User: The target is a bacterial SCP orthologue domain-containing protein, and the binder is a nanobody. How does the starting design sit on it?

Target: MTDPLDAWLDGGAAPPRSVIKEAVKESLAALAETAPGHSVEVRVVPYAAIQCIEGPRHTRGTPPNTVECDARTWLGLATGRLNWTDAVRSGTVSASGSRAAEVADHLPLR

Starting design: DVQLVESGGGLVQPGGSLRLSCAASGFSLIFSSLGWFRQAPGKEREFIGAIGRINDKTYYADSEQGRFTISRDNSKNTLYLQMNSLRPEDTAVYYCAKLPIGEKDLFRPENYEYWGQGTLVTVSS

Co-folded model of the target and the binder:
């Protein structure tokens, strides 16, 4: 049986939402393990969000550090199928705040 | 539905080798932490080794000292345990198990939430 995530990310049919949700949550947990902290929020809509990367929390007068994308985009980044710079430029990743791009230093996770 | 099904057990002579398989369904192995455990009659489940969710880092019980190798094949959604130099004391039912999201302690069987039904390995002349 081919891994349902790889099949989907390579252009095949989407797996059930429960498979997608678990993969999103597992990969976000992996990011938080490699880069623990509360300085950047990564939101994979609508499934999950985590905080990562050490440093201070958001301070008054500066934008918060956020990364937002859908599951296919996030899992593409996490598996090395998508390039961070290209995804931000194209708008499939919304990266806001001066430290959001530091997430890219920890990708891919596989 | 998360399922794990072990296979590949059987009778093997001391000094022999055996490869166990753990077929996963209902989830992707790509970011999952999974472990191998065994249980001999009358004993508690014993940690053999595990594979972590980052870069396929593997962990092994000190007692196994290089005899066993854990790998995964994502194209088959399957985890493997290669066992070499088998001894009669390796006779046990072997289990694979899936660690829940967020749990970092790979070593304790009580931390694992999904288990296969097991496959029997008998090492005997």

Reply: The structures and binding effects here are all computed estimates, untested by experiment. Numbering runs sequentially along each chain, without an antibody scheme.

In the binder's CDR1, Phe31 rests against target Leu5, Glu26, Ser27, Ala78 and Thr79, while Ser28 and Ile30 meet target Asp3 and Leu5. Arg53 in CDR2 forms salt bridges with target Glu26 and Glu33, and Lys98 in CDR3 does so with target Glu22 and Glu26. Framework residues Asn74 and Asn77 make backbone hydrogen bonds to the target's N-terminal loop. This design is the first incumbent, meaning the best so far, on which variants are built and against which they are compared.

User: After the binder mutation Ile54Lys, does binding go down?

Reply: No, it is predicted to stay about level. Ile54 lies against target Ala30, whereas lysine touches and hydrogen-bonds to target Thr34. One contact seems to compensate for the other, and the incumbent stays.

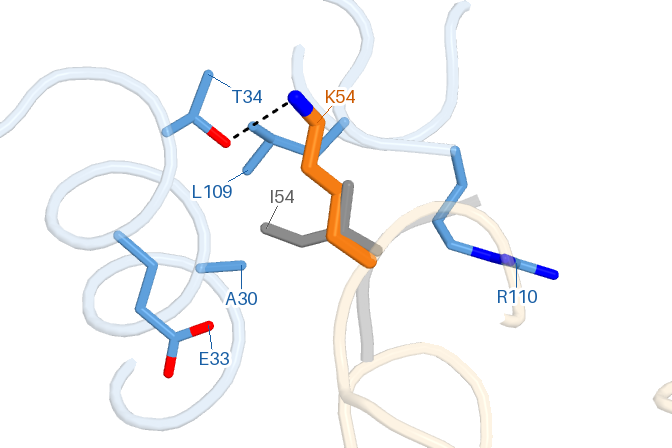
Ile54Lys near target Ala30 and Thr34, with the old side chain gray, the new one orange and target residues blue. The close-ups each come from a single predicted structure, whose polar contacts are dashed; the discussion ignores those that don't recur across predictions.

User: Evaluate Arg53Trp: better binder, worse binder, or equivalent?

Reply: A worse binder, by prediction. Arg53 pairs with target Glu26 and Glu33 and leans on Ala30. The variant has no reliable pose, but a neutral ring cannot form those salt bridges, which probably explains the loss.

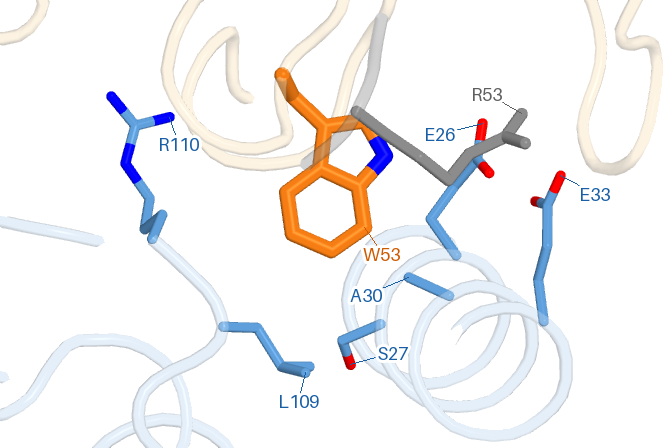
Arg53Trp with target Glu26, Ala30 and Glu33.

User: If the incumbent acquires Gly52Gln/Ile101Tyr, which way does binding move?

Reply: Downward, the predictions suggest. Gly52 has no steady target contact, while Ile101 sits against target Lys25 and Glu26. Either larger residue might crowd its surroundings, but the variant's placement is uncertain and the effects cannot be separated.

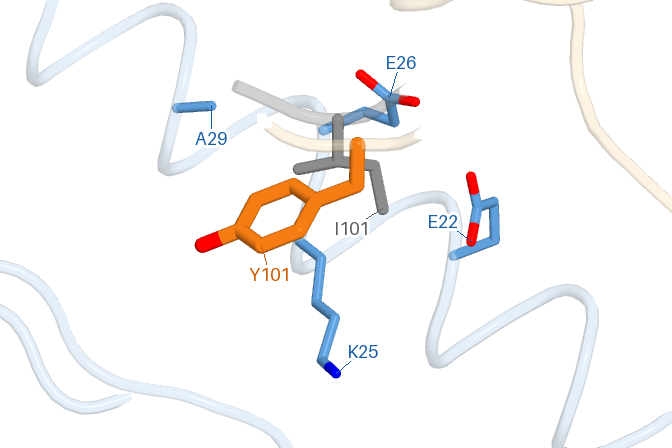
Ile101Tyr with target Glu22, Lys25 and Glu26.

User: Would you keep the Phe31His variant or drop it?

Reply: Drop it; predicted binding suffers greatly. Phe31 occupies a partly nonpolar site that includes target Leu5, Ala78 and Thr79. Histidine is smaller and more polar, so it may fill that site poorly, though its own contacts are unresolved.

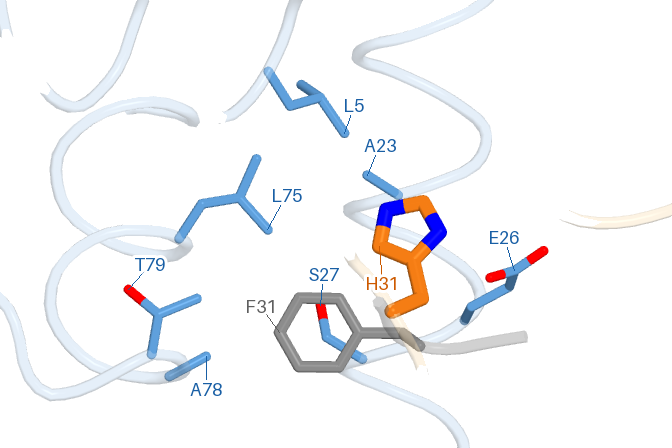
Phe31His among target Leu5, Ser27, Ala78 and Thr79.

User: What is your best estimate: does Ser32Asp strengthen, weaken or preserve binding?

Reply: It weakens it sharply, by this estimate. Ser32 only grazes target Glu26. No dependable pose emerges, but aspartate would bring negative charge near target Glu22 and Glu26, making repulsion plausible.

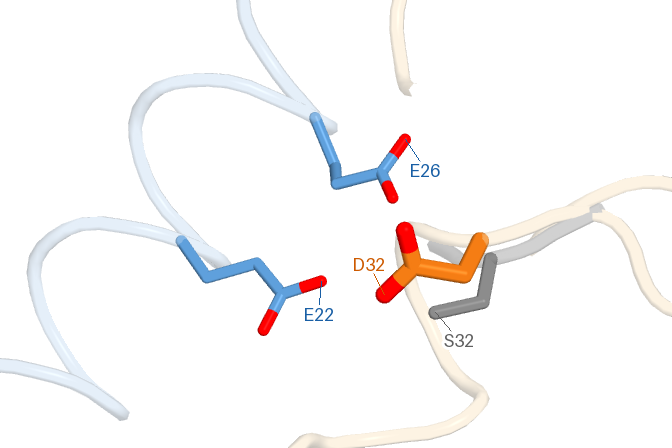
Ser32Asp laid onto the incumbent's pose, beside target Glu22 and Glu26.

User: Does binding fall with Ser32His?

Reply: Yes, it is predicted to fall a long way. The variant cannot be placed with confidence. Histidine is not acidic, so size may also matter where serine brushes target Glu26.

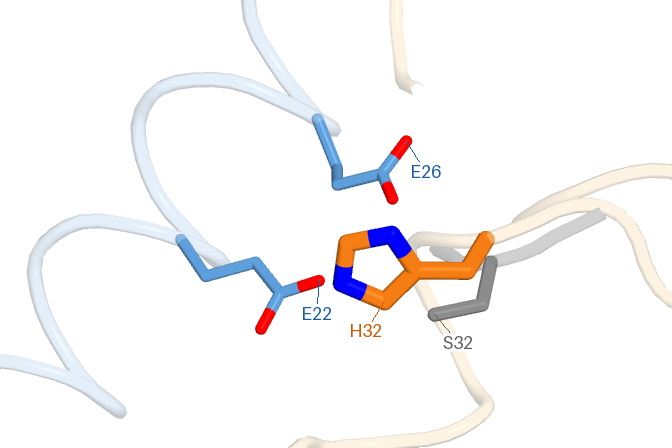
Ser32His laid onto the incumbent's pose, beside target Glu22 and Glu26.

User: Is Ser28Lys/Ile101Leu better, worse or equivalent?

Reply: Worse, as modeled. Ser28 hydrogen-bonds to target Asp3 and touches Leu5, an arrangement that long lysine may not reproduce. Leucine also changes the shape facing target Lys25 and Glu26. The new contacts are uncertain, and neither mutation can be blamed alone.

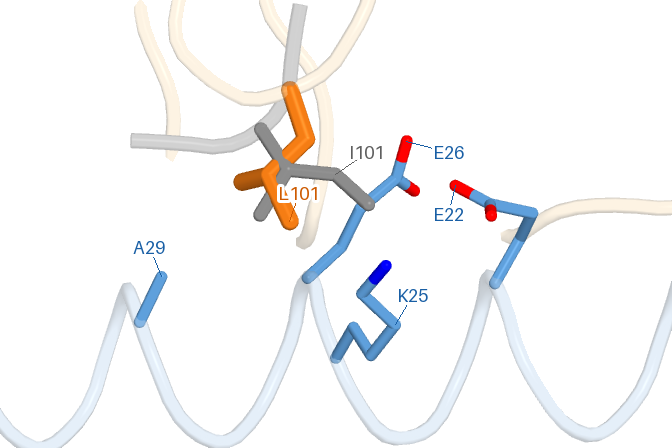
Ile101Leu with target Lys25, Glu26 and Ala29.

User: Suppose the incumbent takes Asp56Glu. Where does binding go?

Reply: Probably nowhere; the prediction stays roughly flat. Asp56 has only a glancing contact with target Arg110, and glutamate makes no steady one. Binder Phe31 also loses contact with target Leu5, apparently at little cost. The starting design remains the incumbent.

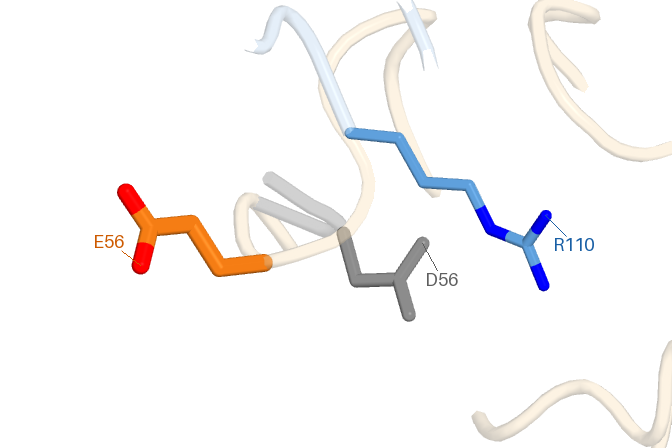
Asp56Glu with target Arg110.

User: Keep or drop Arg53Pro?

Reply: Drop it; binding is expected to suffer. There is no trustworthy pose, but proline, like tryptophan, removes the charge that pairs with target Glu26 and Glu33. That shared loss is the simplest inference.

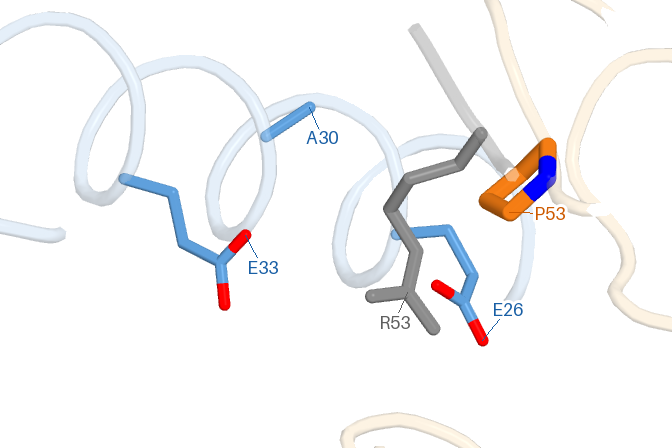
Arg53Pro with target Glu26, Ala30 and Glu33.

User: Would you estimate that Phe31Trp strengthens, weakens or preserves binding?

Reply: It weakens it greatly, on this estimate. Phenylalanine fits between target Glu26 and Ser27 on one helix and Ala78 and Thr79 on another. Tryptophan finds no convincing placement, perhaps because its double ring is too large.

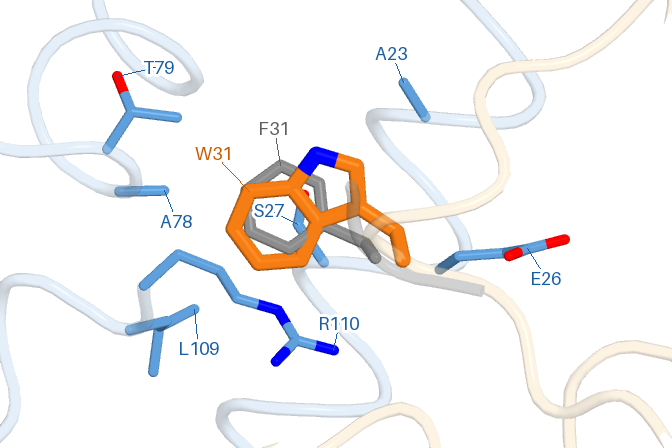
Phe31Trp among target Glu26, Ser27, Ala78 and Thr79.

User: After Ile54Asn/Ile101Pro, does binding go down?

Reply: No, predicted binding goes up, and this variant becomes the incumbent. Asn54 keeps isoleucine's contact with target Ala30 and adds a hydrogen bond to Glu33. Pro101 retains target Lys25 and Glu26 and also reaches Glu22.

Elsewhere, binder Arg53 gains packing against target Ala29 and Glu33, and binder Lys98 against target Glu22. An amide suits an acidic neighbor, and proline may stiffen CDR3, but the credit belongs to the pair.

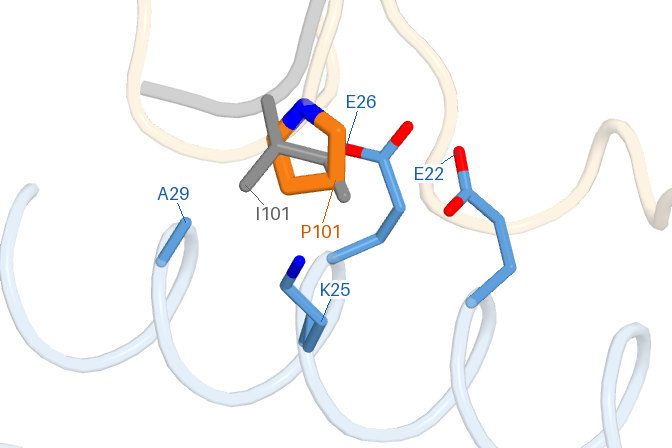
Ile101Pro with target Glu22, Lys25 and Glu26.

User: How does Leu29Phe/Gly102Leu rate: better, worse or equivalent?

Reply: A far worse binder, by prediction. Leu29 scarcely meets target Asp3, and Gly102 scarcely meets target Ala29. Both mutations add bulk, but with no reliable pose, these slight contacts do not explain the loss or show which is responsible.

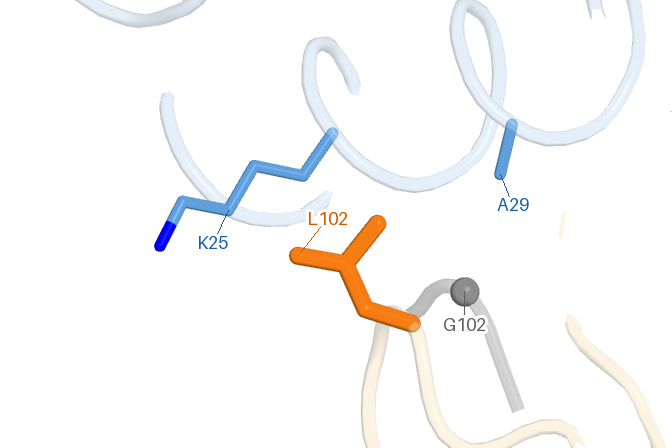
Gly102Leu with target Lys25 and Ala29.

User: Which direction would binding take with Phe31Tyr/Pro101Leu?

Reply: Steeply downward, as computed. In this incumbent, Phe31 also touches target Leu109 and Arg110, while Pro101 lies along target Glu22, Lys25 and Glu26. Tyrosine's hydroxyl may be hard to accommodate, and leucine may loosen the loop. Either or both could matter, and the variant's pose is unresolved.

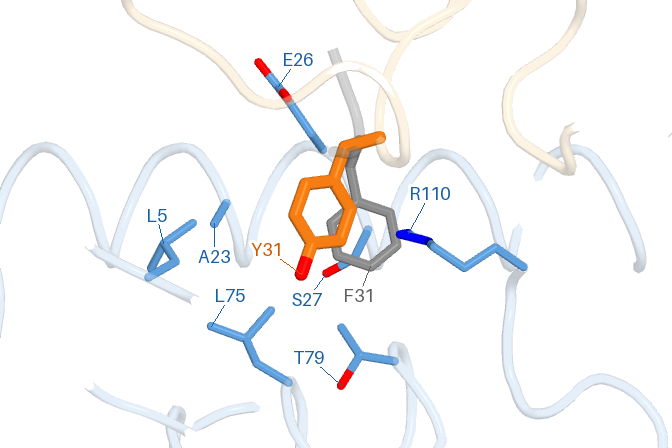
Phe31Tyr among target Leu5, Ser27, Thr79 and Arg110.

User: Is Ser28Arg one to keep or drop?

Reply: Drop it; modeled binding suffers badly. Serine hydrogen-bonds to target Asp3 right beside Leu5. Arginine complements the aspartate's charge yet yields no settled pose, suggesting that fit matters more than charge here.

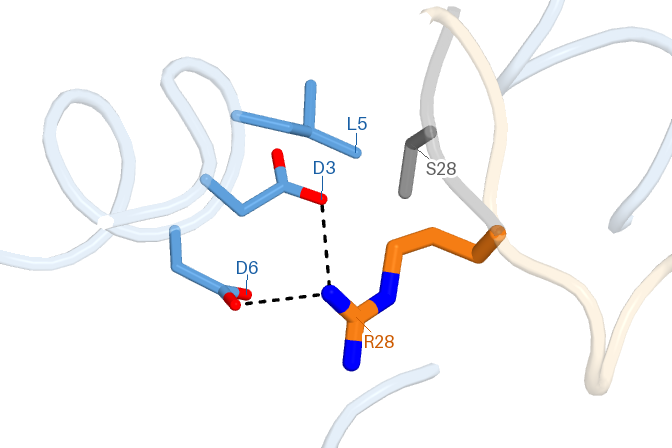
Ser28Arg with target Asp3, Leu5 and Asp6.

User: And your estimate for Ser28Asn: stronger, weaker or unchanged?

Reply: Much weaker, by this estimate. Asparagine can form hydrogen bonds, but this variant also lacks a dependable pose. Even modest extra bulk may spoil serine's close approach to target Asp3.

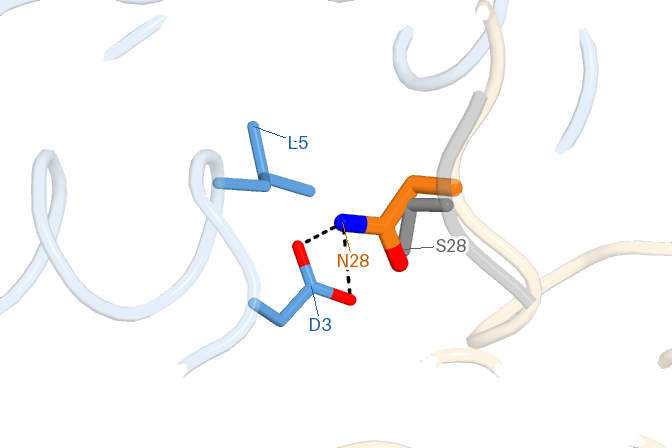
Ser28Asn with target Asp3 and Leu5.

User: Does Ile30Arg lower binding?

Reply: No, it raises predicted binding, and Arg30 joins Asn54 and Pro101 in the incumbent. Ile30 rests against target Asp3, Leu5 and Arg110, with a backbone hydrogen bond to Arg110. Arginine forms salt bridges with target Asp3 and Asp6, touches Thr79 and hydrogen-bonds to the backbone of Arg110. Binder Asn77 also gains contact with target Thr2.

The new charge pairs appear to outweigh having target Arg81 nearby. Meanwhile, target Arg110 loses both a salt bridge with binder Asp56 and a potentially repulsive approach to binder Arg72.

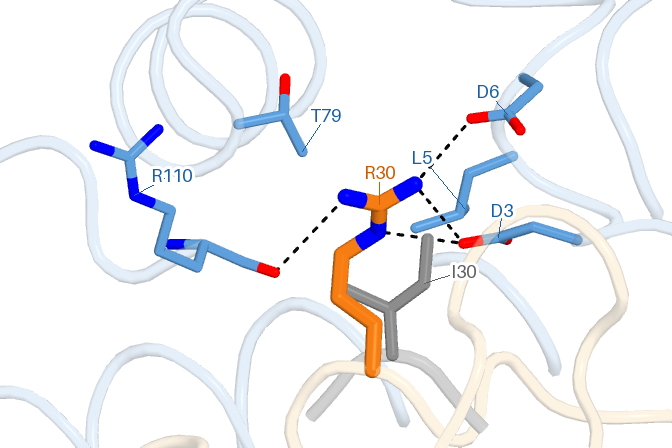
Ile30Arg with target Asp3, Asp6, Thr79 and Arg110.

User: Evaluate Ser28Lys alone on this incumbent: better, worse or equivalent?

Reply: Far worse, in the prediction. Ser28 now nestles against target Pro4 and Leu5 while bonding to Asp3, and lysine cannot be reliably placed. Together with arginine and asparagine, it points to a site with little spare room.

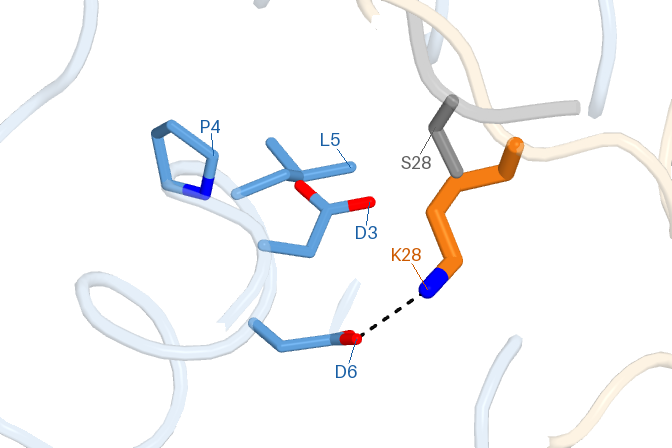
Ser28Lys with target Asp3, Pro4 and Leu5.

User: If this incumbent acquires Ser32His, which way does binding move?

Reply: Sharply downward again, by prediction. Where serine skims target Glu26, histidine presses against Glu22 and Glu26 and hydrogen-bonds to Glu22. Binder Arg53, Asn54 and Gly102 gain contacts too. However, binder Lys98 loses its salt bridge to target Glu26 and its packing against Glu22, and binder Arg53 loses packing against target Glu33. Histidine seems to displace interactions worth more than those it adds.

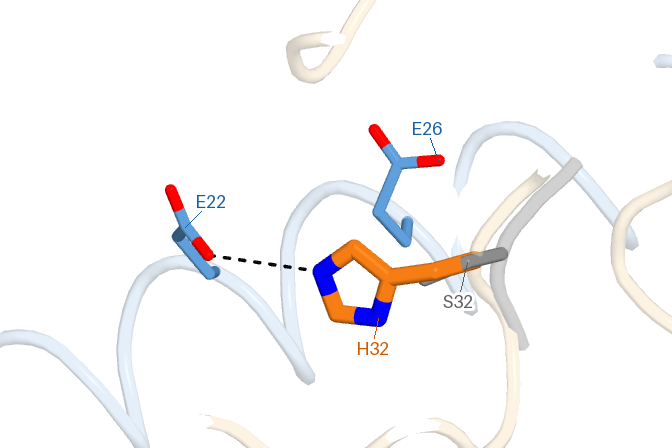
Ser32His with target Glu22 and Glu26.

User: Would you keep Gly102Phe or drop it?

Reply: Keep it; predicted binding improves, making this the incumbent. Glycine hardly reaches target Ala29, whereas phenylalanine lies against Leu28, Ala29 and Ile50. Covering that nonpolar patch probably outweighs the lost hydrogen bond from binder Arg30 to the backbone of target Arg110. Bulk is therefore tolerated here, so the Leu29Phe/Gly102Leu result may reflect leucine's shape or its companion mutation.

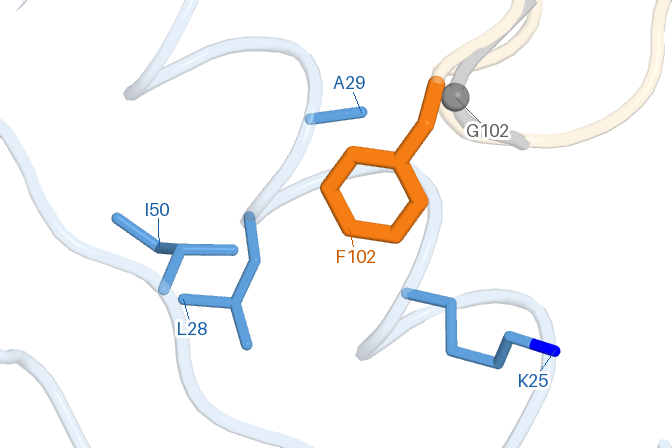
Gly102Phe with target Leu28, Ala29 and Ile50.

User: Which design ranks best overall?

Reply: The one carrying Ile30Arg/Ile54Asn/Ile101Pro/Gly102Phe. It is predicted to bind far better than the starting design, with a confidently modeled interface.

Its sequence is: DVQLVESGGGLVQPGGSLRLSCAASGFSLRFSSLGWFRQAPGKEREFIGAIGRNNDKTYYADSEQGRFTISRDNSKNTLYLQMNSLRPEDTAVYYCAKLPPFEKDLFRPENYEYWGQGTLVTVSS

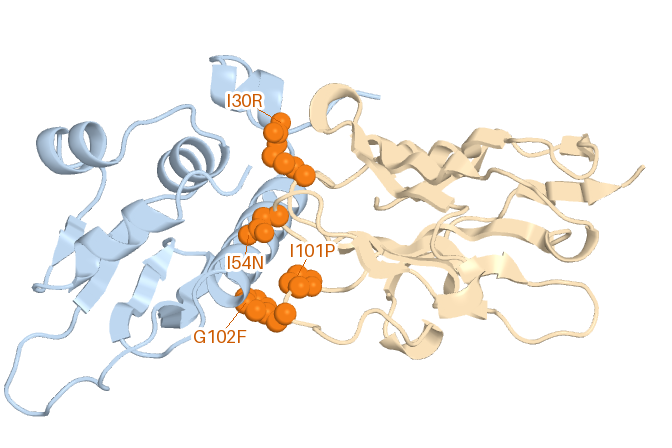
The whole final complex, with the target pale blue, the binder pale orange and side chains that differ from the start as orange spheres.

User: What does this target want from a binder?

Reply: The predictions favor positive side chains placed against its acidic groups: binder Arg30 for target Asp3 and Asp6, Arg53 for target Glu26 and Glu33, and Lys98 for target Glu22 and Glu26. They also favor phenylalanine at binder position 31, between the helices, and at 102, over target Leu28, Ala29 and Ile50. Polar Asn54 and rigid Pro101 on the binder are supported as a pair.

Binder positions 28 and 32 do best with small serines. The predictions argue against enlarging either, even to offer a complementary charge or another hydrogen bond, against replacing Phe31 with another ring, and against removing the charge of Arg53.